# Mutating a nanobody against an McjB C-terminal domain protein

The target is a Microcin J25-processing protein McjB C-terminal domain-containing protein from Bacillota, possibly a single domain of it.

Target sequence: MKLARKLRLLLGLDKTALLSYLEAFLLLGWARTLLFRKFSKVAPSLGERGQETGRESDSALTPSMWRVAHSIQTVSQYTPWDSKCLVRAIAGMKMLERRGIGSTLYLGTAKDEDGKLIAHAWLRSGSHYISGAEVMDRFVVVDKFAKSAGTRSITEVSHDW

Starting nanobody (VHH, 122 residues): QVQLVESGGGSVQPGESLRLSCQASGRISGFNSMAWYRQAPGKQRELVARIFRLGTLLYGDSAWGRFTISRDNTRNTVYLQMTSLNVEDTAVYYCNGRLRKGWLGINVEDYWGRGTQVTVSS

In silico complex, binder last:
Amino acid sequence: MKLARKLRLLLGLDKTALLSYLEAFLLLGWARTLLFRKFSKVAPSLGERGQETGRESDSALTPSMWRVAHSIQTVSQYTPWDSKCLVRAIAGMKMLERRGIGSTLYLGTAKDEDGKLIAHAWLRSGSHYISGAEVMDRFVVVDKFAKSAGTRSITEVSHDW
Amino acid sequence: QVQLVESGGGSVQPGESLRLSCQASGRISGFNSMAWYRQAPGKQRELVARIFRLGTLLYGDSAWGRFTISRDNTRNTVYLQMTSLNVEDTAVYYCNGRLRKGWLGINVEDYWGRGTQVTVSS
């Protein structure tokens, strides 16, 4: 019963959804391997430290952002490796980059009930949160990384006013 | 003490739209975020949408593309515009306000309304 239902659901998916799930699976694995390296070597690949991308979104990009968010959340439950908040945020950022969509990865810290420091990562693109934001209110931002949509410059932004 | 009161629930047919309102007794700009949750019979409560102080949005999977959360700080009101409703949207909808307590904002406190029933049936 349950296996047959899962097979029917998979057969009902369109080609774009299946490709996005496969992409998410591979990038979650790739992002997981980055955790074996020192963060100082990984951080430059996340974009400009201490910066944020803009908070406005083109409504035409909303379906693509949903596809990334949905695929990361759905697939991370089924990976054979541990796909925690940082892994999901890094993979999501890469999926958005591959679509020409900028994003900002946040790192935060909080204290648990025993006073122990805990950490969390989450991802924003434009006016939407892509990964990890349900609990982000419990954390204070301690670092952030902005990855532009392939073109950027704080100088170029300043000249638009 | 802040109280949250939902309104706008009711019965509608599939495909119709409904707008929920949540009135706060205090300033909603003091909350770090405001949200709508829902709970269908026999299911766990799930996030529908959340709006943060800077206007950034978080949508649950069921809401993307159909529901829009917004707020009006001058009226102390948060809205949920629901379109293209279907039977699976039948649930009690709850307003939530989340406040960070203390210095540095490490602890949070959730404020909940009593809920408003939304029923979608043909």

Numbering runs sequentially along each chain, with no antibody scheme. The nanobody's CDR2 lies along target S127, H128 and Y129, near R55. Framework residues D61 and W64 meet a target helix carrying W66 and H70, while CDR3 reaches target D137 through V140.

All structures and binding changes here are computed, and none has been confirmed by measurement. Each variant is built on and compared with the best design so far, which I call the template.

## F52L and L54M

Here F52L with L54M is predicted to lower binding sharply. In CDR2, F52 rests against target Y129, M136 and D137, while L54 only grazes target R55. The variant has no reliable pose. Leucine may cover that patch less well than an aromatic ring, but the two mutations can't be separated.

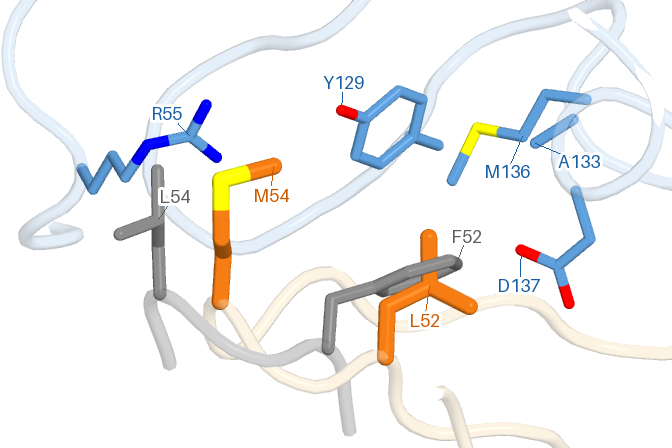
F52L and L54M near target R55, Y129, M136 and D137, with old side chains gray, new ones orange and target residues blue. Throughout, dashed lines are the polar contacts of just the one model drawn; the text goes by what most predictions agree on, which may be fewer bonds.

## T56W

Against the template, T56W is predicted to make a much poorer binder. This CDR2 threonine hydrogen-bonds to target R55 and nestles against R124, S127, H128 and Y129. With tryptophan, no convincing complex emerges, probably because so closely surrounded a position has little room for an indole.

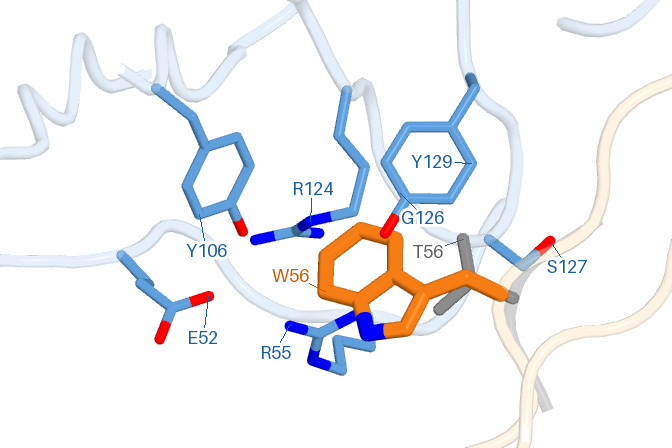
T56W laid onto the earlier design's pose, near target R55, R124, S127 and Y129.

## L54D

L54D is likely beneficial for binding. Leucine hardly reaches target R55, whereas aspartate forms a salt bridge with it. That charge pairing plausibly outweighs a loss elsewhere, the hydrogen bond from binder R98 to the backbone of target E134. The template now carries D54.

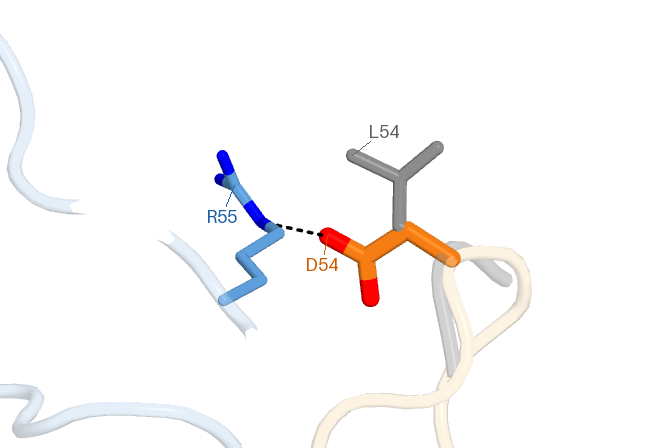
L54D beside target R55.

## S33T

If the binder acquires S33T, the complex is expected to be far less stable. S33, in CDR1, hydrogen-bonds to target D137, and the threonine variant can't be placed with confidence. The hydroxyl is still available, so I suspect the added methyl crowds its neighbors or disturbs the loop.

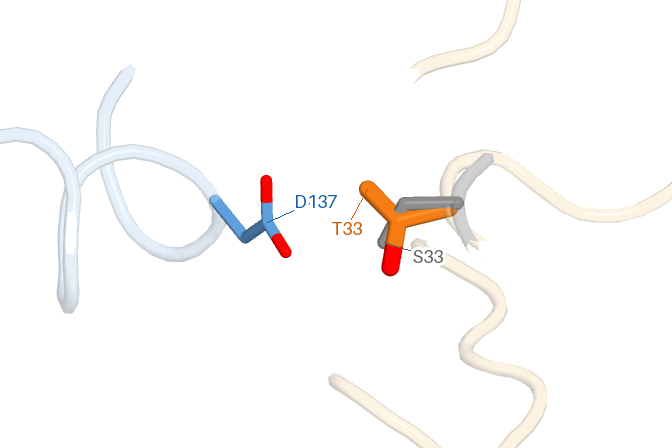
S33T beside target D137.

## G105T

For G105T, the computed call is improved binding. The CDR3 glycine brushes target D137, R138 and V140, while threonine instead brushes K111. Elsewhere, binder D61 gains hydrogen bonding to target W66, and binder I106 settles against target R138. Since threonine itself contributes little contact, it may work by restricting or reshaping the loop. T105 joins the template.

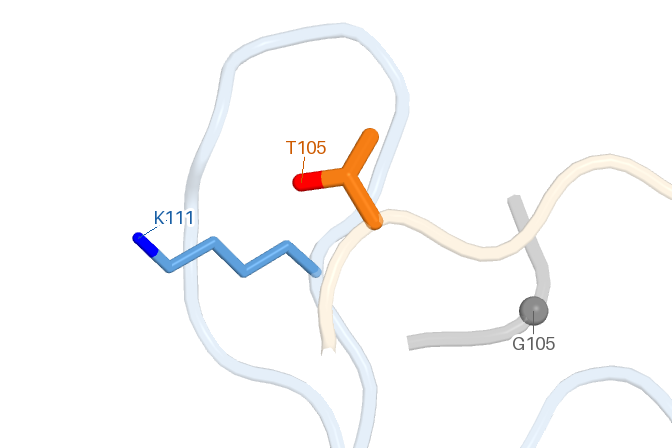
G105T near target K111, with the old binder laid onto the new pose.

## R98I

The R98I variant's predicted affinity sinks below the template's. Both side chains lean on target D137 from CDR3, but isoleucine offers that carboxylate no positive charge, which may explain the drop. Binder L58 gains contact with target Y129, but hydrogen bonds disappear from binder D61 to target W66 and from binder R100 to the target D137 backbone.

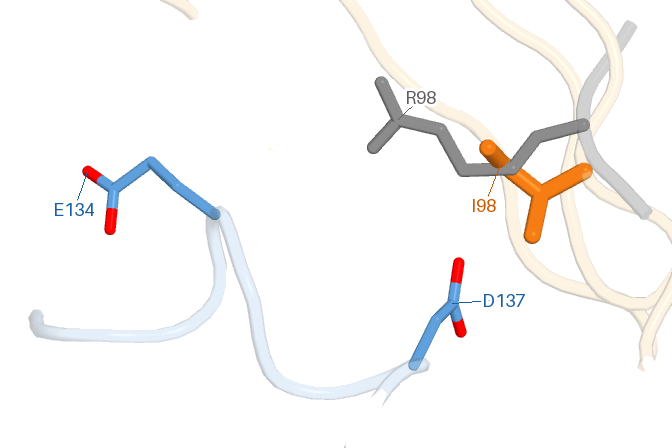
R98I near target E134 and D137.

## R98W

Here R98W lowers predicted binding severely. Arginine's contact with target D137 gives way to a model with no dependable pose. Like isoleucine, tryptophan removes the charge, and its rigid bulk may be a further handicap. R98 stays.

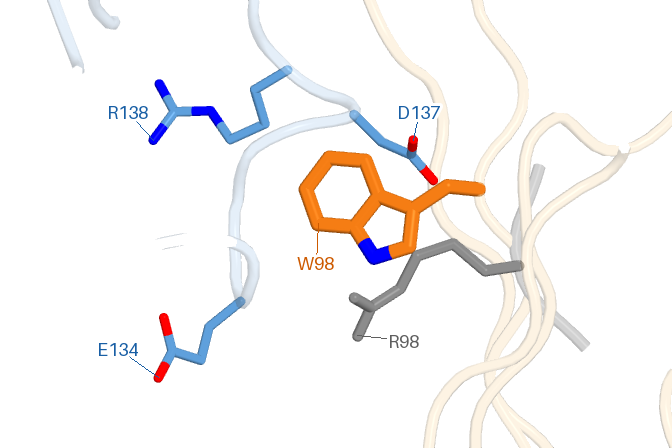
R98W near target E134, D137 and R138.

## V108L

V108L is predicted to leave the binder about as good as the template. In CDR3, valine and leucine both sit against target D137 and R138. The position seems to accept a slightly larger hydrocarbon without profiting from it, and valine is kept.

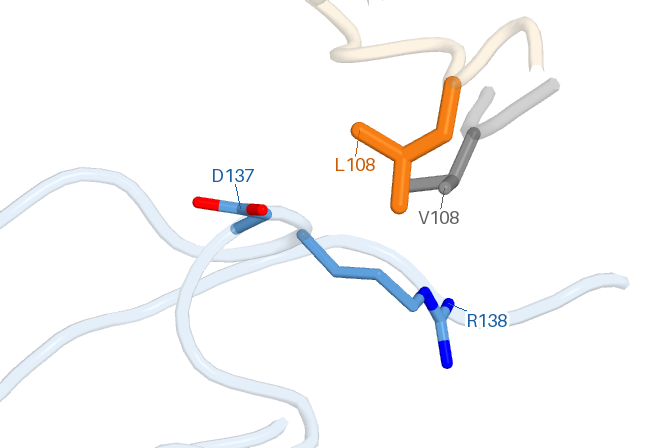
V108L beside target D137 and R138.

## F52N and T56S

F52N with T56S is likely very detrimental to binding. In the template, F52 contacts target Y129 and M136, while T56 touches target R55 and S127 and hydrogen-bonds to Y129. The variant yields no trustworthy pose. Both mutations strip nonpolar surface from CDR2, a plausible cause, though neither can be blamed individually.

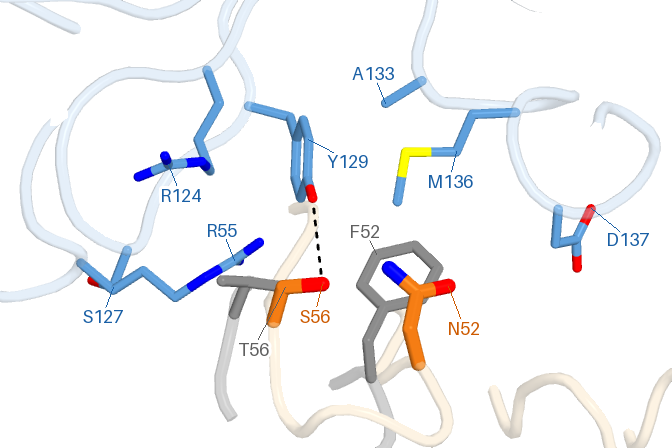
F52N and T56S near target R55, S127, Y129 and M136.

## Y59N

With Y59N, the complex should be about as stable as before. The CDR2 tyrosine lies against target H128, which asparagine scarcely reaches. Binder I106 picks up target A110, and binder D61 loses its backbone hydrogen bond to target W66. The ring appears dispensable, but with no gain the template keeps it.

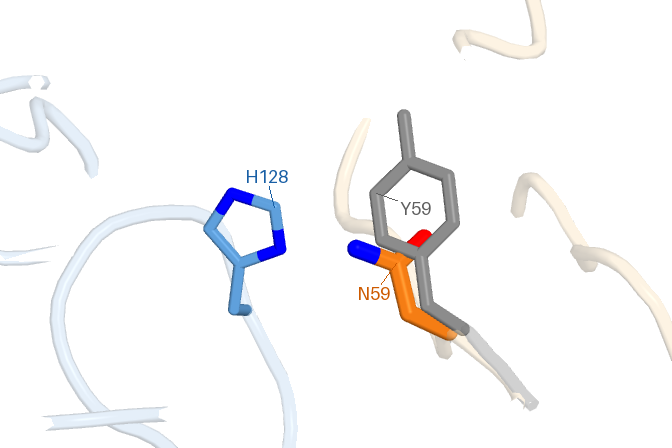
Y59N beside target H128.

## L58V

The prediction for L58V is greatly weakened binding. L58, in CDR2, fits against target A133 and E134, and the valine variant has no clear docking position. Valine is shorter and branches closer to the backbone, so it may fail to fill the same space despite being similarly hydrophobic.

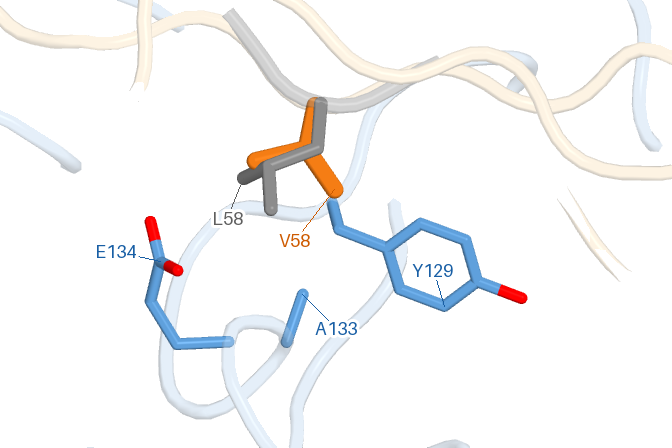
L58V near target Y129, A133 and E134.

## S33K

The S33K variant's affinity probably falls far below the template's. By now S33 only skims target D137. Lysine could in principle pair with that aspartate, yet no credible complex forms in the model. Taken with S33T, this suggests the position has little space beyond what serine needs.

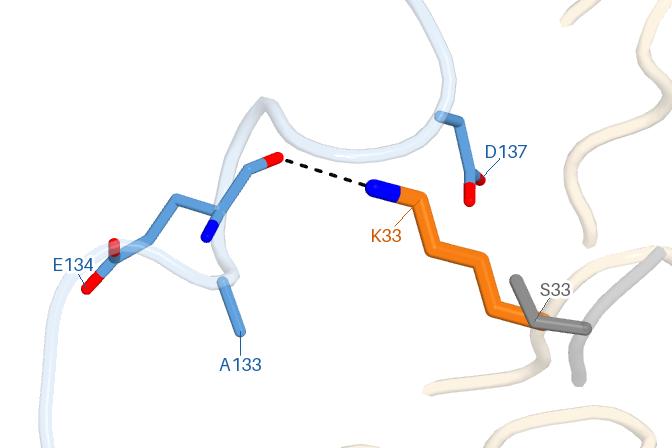
S33K near target A133, E134 and D137.

## R100V

Here R100V cuts computed binding steeply. This CDR3 arginine rests on target D137 and hydrogen-bonds to the backbone of D137 and F139. Valine keeps the D137 contact but has no side-chain donor for those bonds, and binder D61 also loses a hydrogen bond to target W66. Arginine's reach and polar tip are probably what matter.

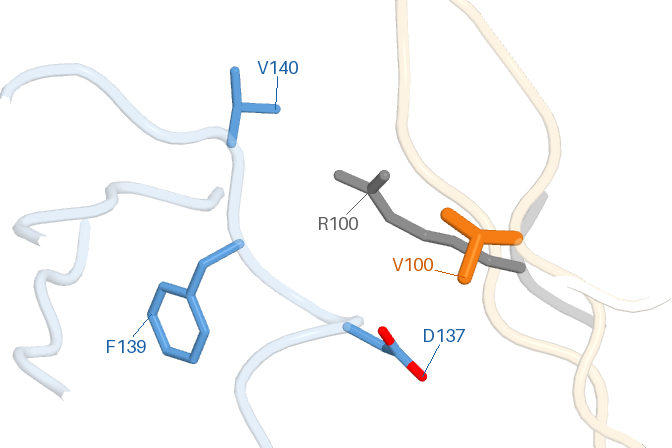
R100V near target D137, F139 and V140.

## D54G

Against the template, D54G is predicted to give a poorer binder. The salt bridge to target R55 goes, and glycine makes no consistent contact in its place. Aspartate outperforms both leucine and glycine, which points to the charge as the benefit, beyond simply removing leucine.

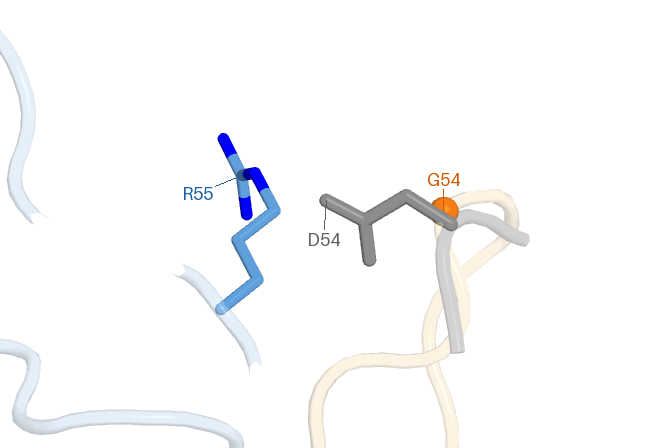
D54G beside target R55.

## W103E and L104R

W103E with L104R is likely beneficial for binding. In CDR3, both W103 and E103 only brush target V140. L104 has a backbone-to-backbone hydrogen bond with target K111, whereas R104 merely grazes V140. Binder D61 also loses its hydrogen bonding to target W66. These contacts don't explain the gain, and neither mutation is tested alone. Both enter the template.

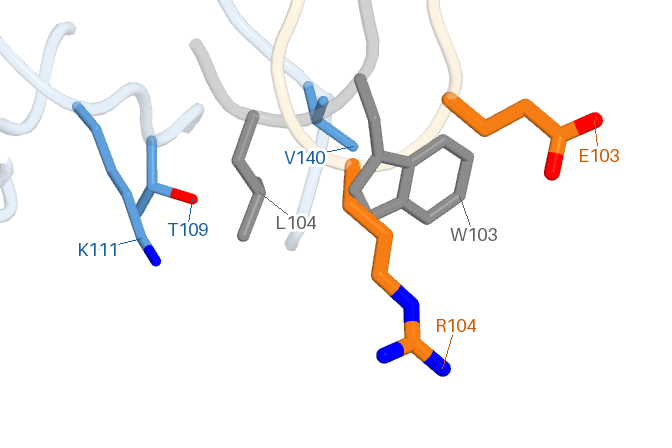
W103E and L104R near target T109, K111 and V140.

## V108G

If the binder takes on V108G, the modelled complex becomes less stable. Valine's packing against target D137 and R138 vanishes, with no lasting contact from glycine. Binder R100 loses its D137 packing and its hydrogen bond to the target F139 backbone, and binder I106 leaves target V140. Binder S33 regains a hydrogen bond to target D137, but binder R98 ends up near the like-charged target R138. Valine seems to brace the surrounding loop.

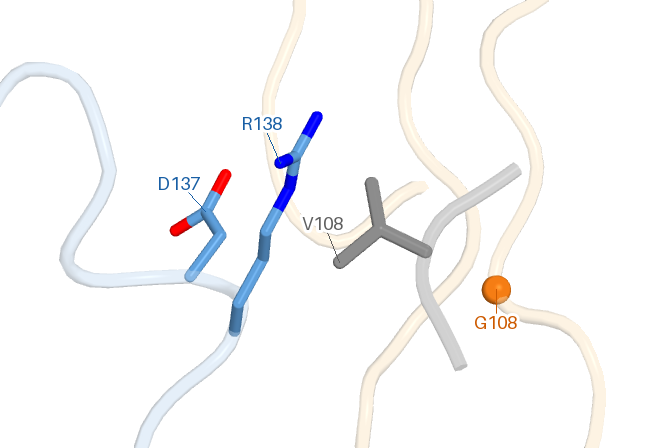
V108G beside target D137 and R138.

## V108Q

For V108Q, the computed call is weakened binding. Where valine presses against target D137 and R138, glutamine only glances off R138. Binder R100 again loses its D137 packing and its bond to the target F139 backbone. With leucine tolerated and both glycine and glutamine worse, the position appears to need a hydrophobic side chain. V108 stays.

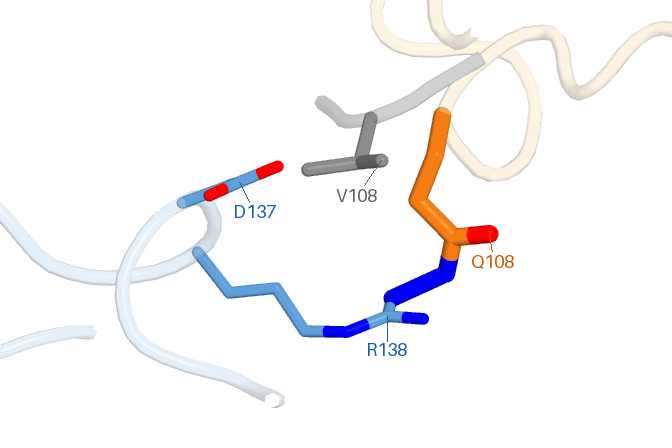
V108Q beside target D137 and R138.

## The resulting design

The best design carries L54D, W103E, L104R and G105T. It is predicted to bind far better than the starting nanobody, with a confidently modelled interface.

Final sequence: QVQLVESGGGSVQPGESLRLSCQASGRISGFNSMAWYRQAPGKQRELVARIFRDGTLLYGDSAWGRFTISRDNTRNTVYLQMTSLNVEDTAVYYCNGRLRKGERTINVEDYWGRGTQVTVSS

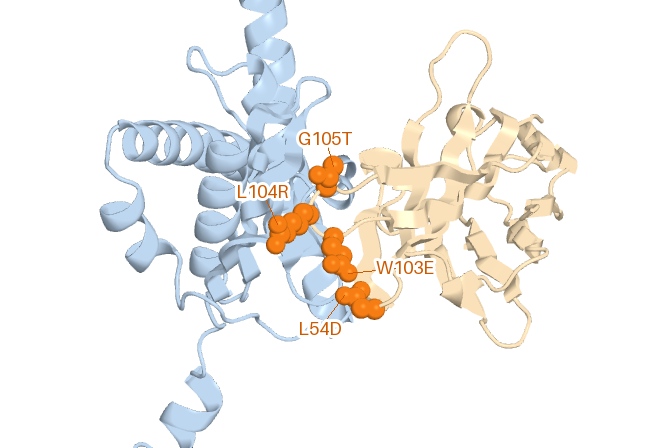
The whole final complex, with the target pale blue, the binder pale orange and the side chains that differ from the start as orange spheres.

## What this target wants from a binder

In CDR2, the predictions favor an acid at 54 to pair with target R55, and leucine at 58 against target A133 and E134. They also favor keeping F52 on target Y129 and M136, and compact T56 among target R55, S127 and Y129, although F52 is only ever changed alongside another residue. Y59 is more forgiving.

Several contacts persist without being tested by mutation. Binder L57 pairs its backbone with target S127 and Y129, binder D61 hydrogen-bonds to target H70, and binder W64 lies against target T62, M65, W66 and H128.

In CDR3, the predictions favor two arginines: R98, which forms a salt bridge with target D137 in the final model, and R100, which bonds to the target backbone at D137 and F139. Valine or leucine suits 108, beside binder I106 on target R138 and V140. E103 and R104 as a pair, and T105, are also favored, for reasons their direct contacts leave unclear.

The models argue against enlarging S33, putting tryptophan at 56, shortening L58, swapping either arginine at 98 or 100 for a hydrophobic residue, and using glycine or glutamine at 108. Even conservative changes such as S33T and L58V carry a large predicted cost, so shape seems to matter here as much as chemical class.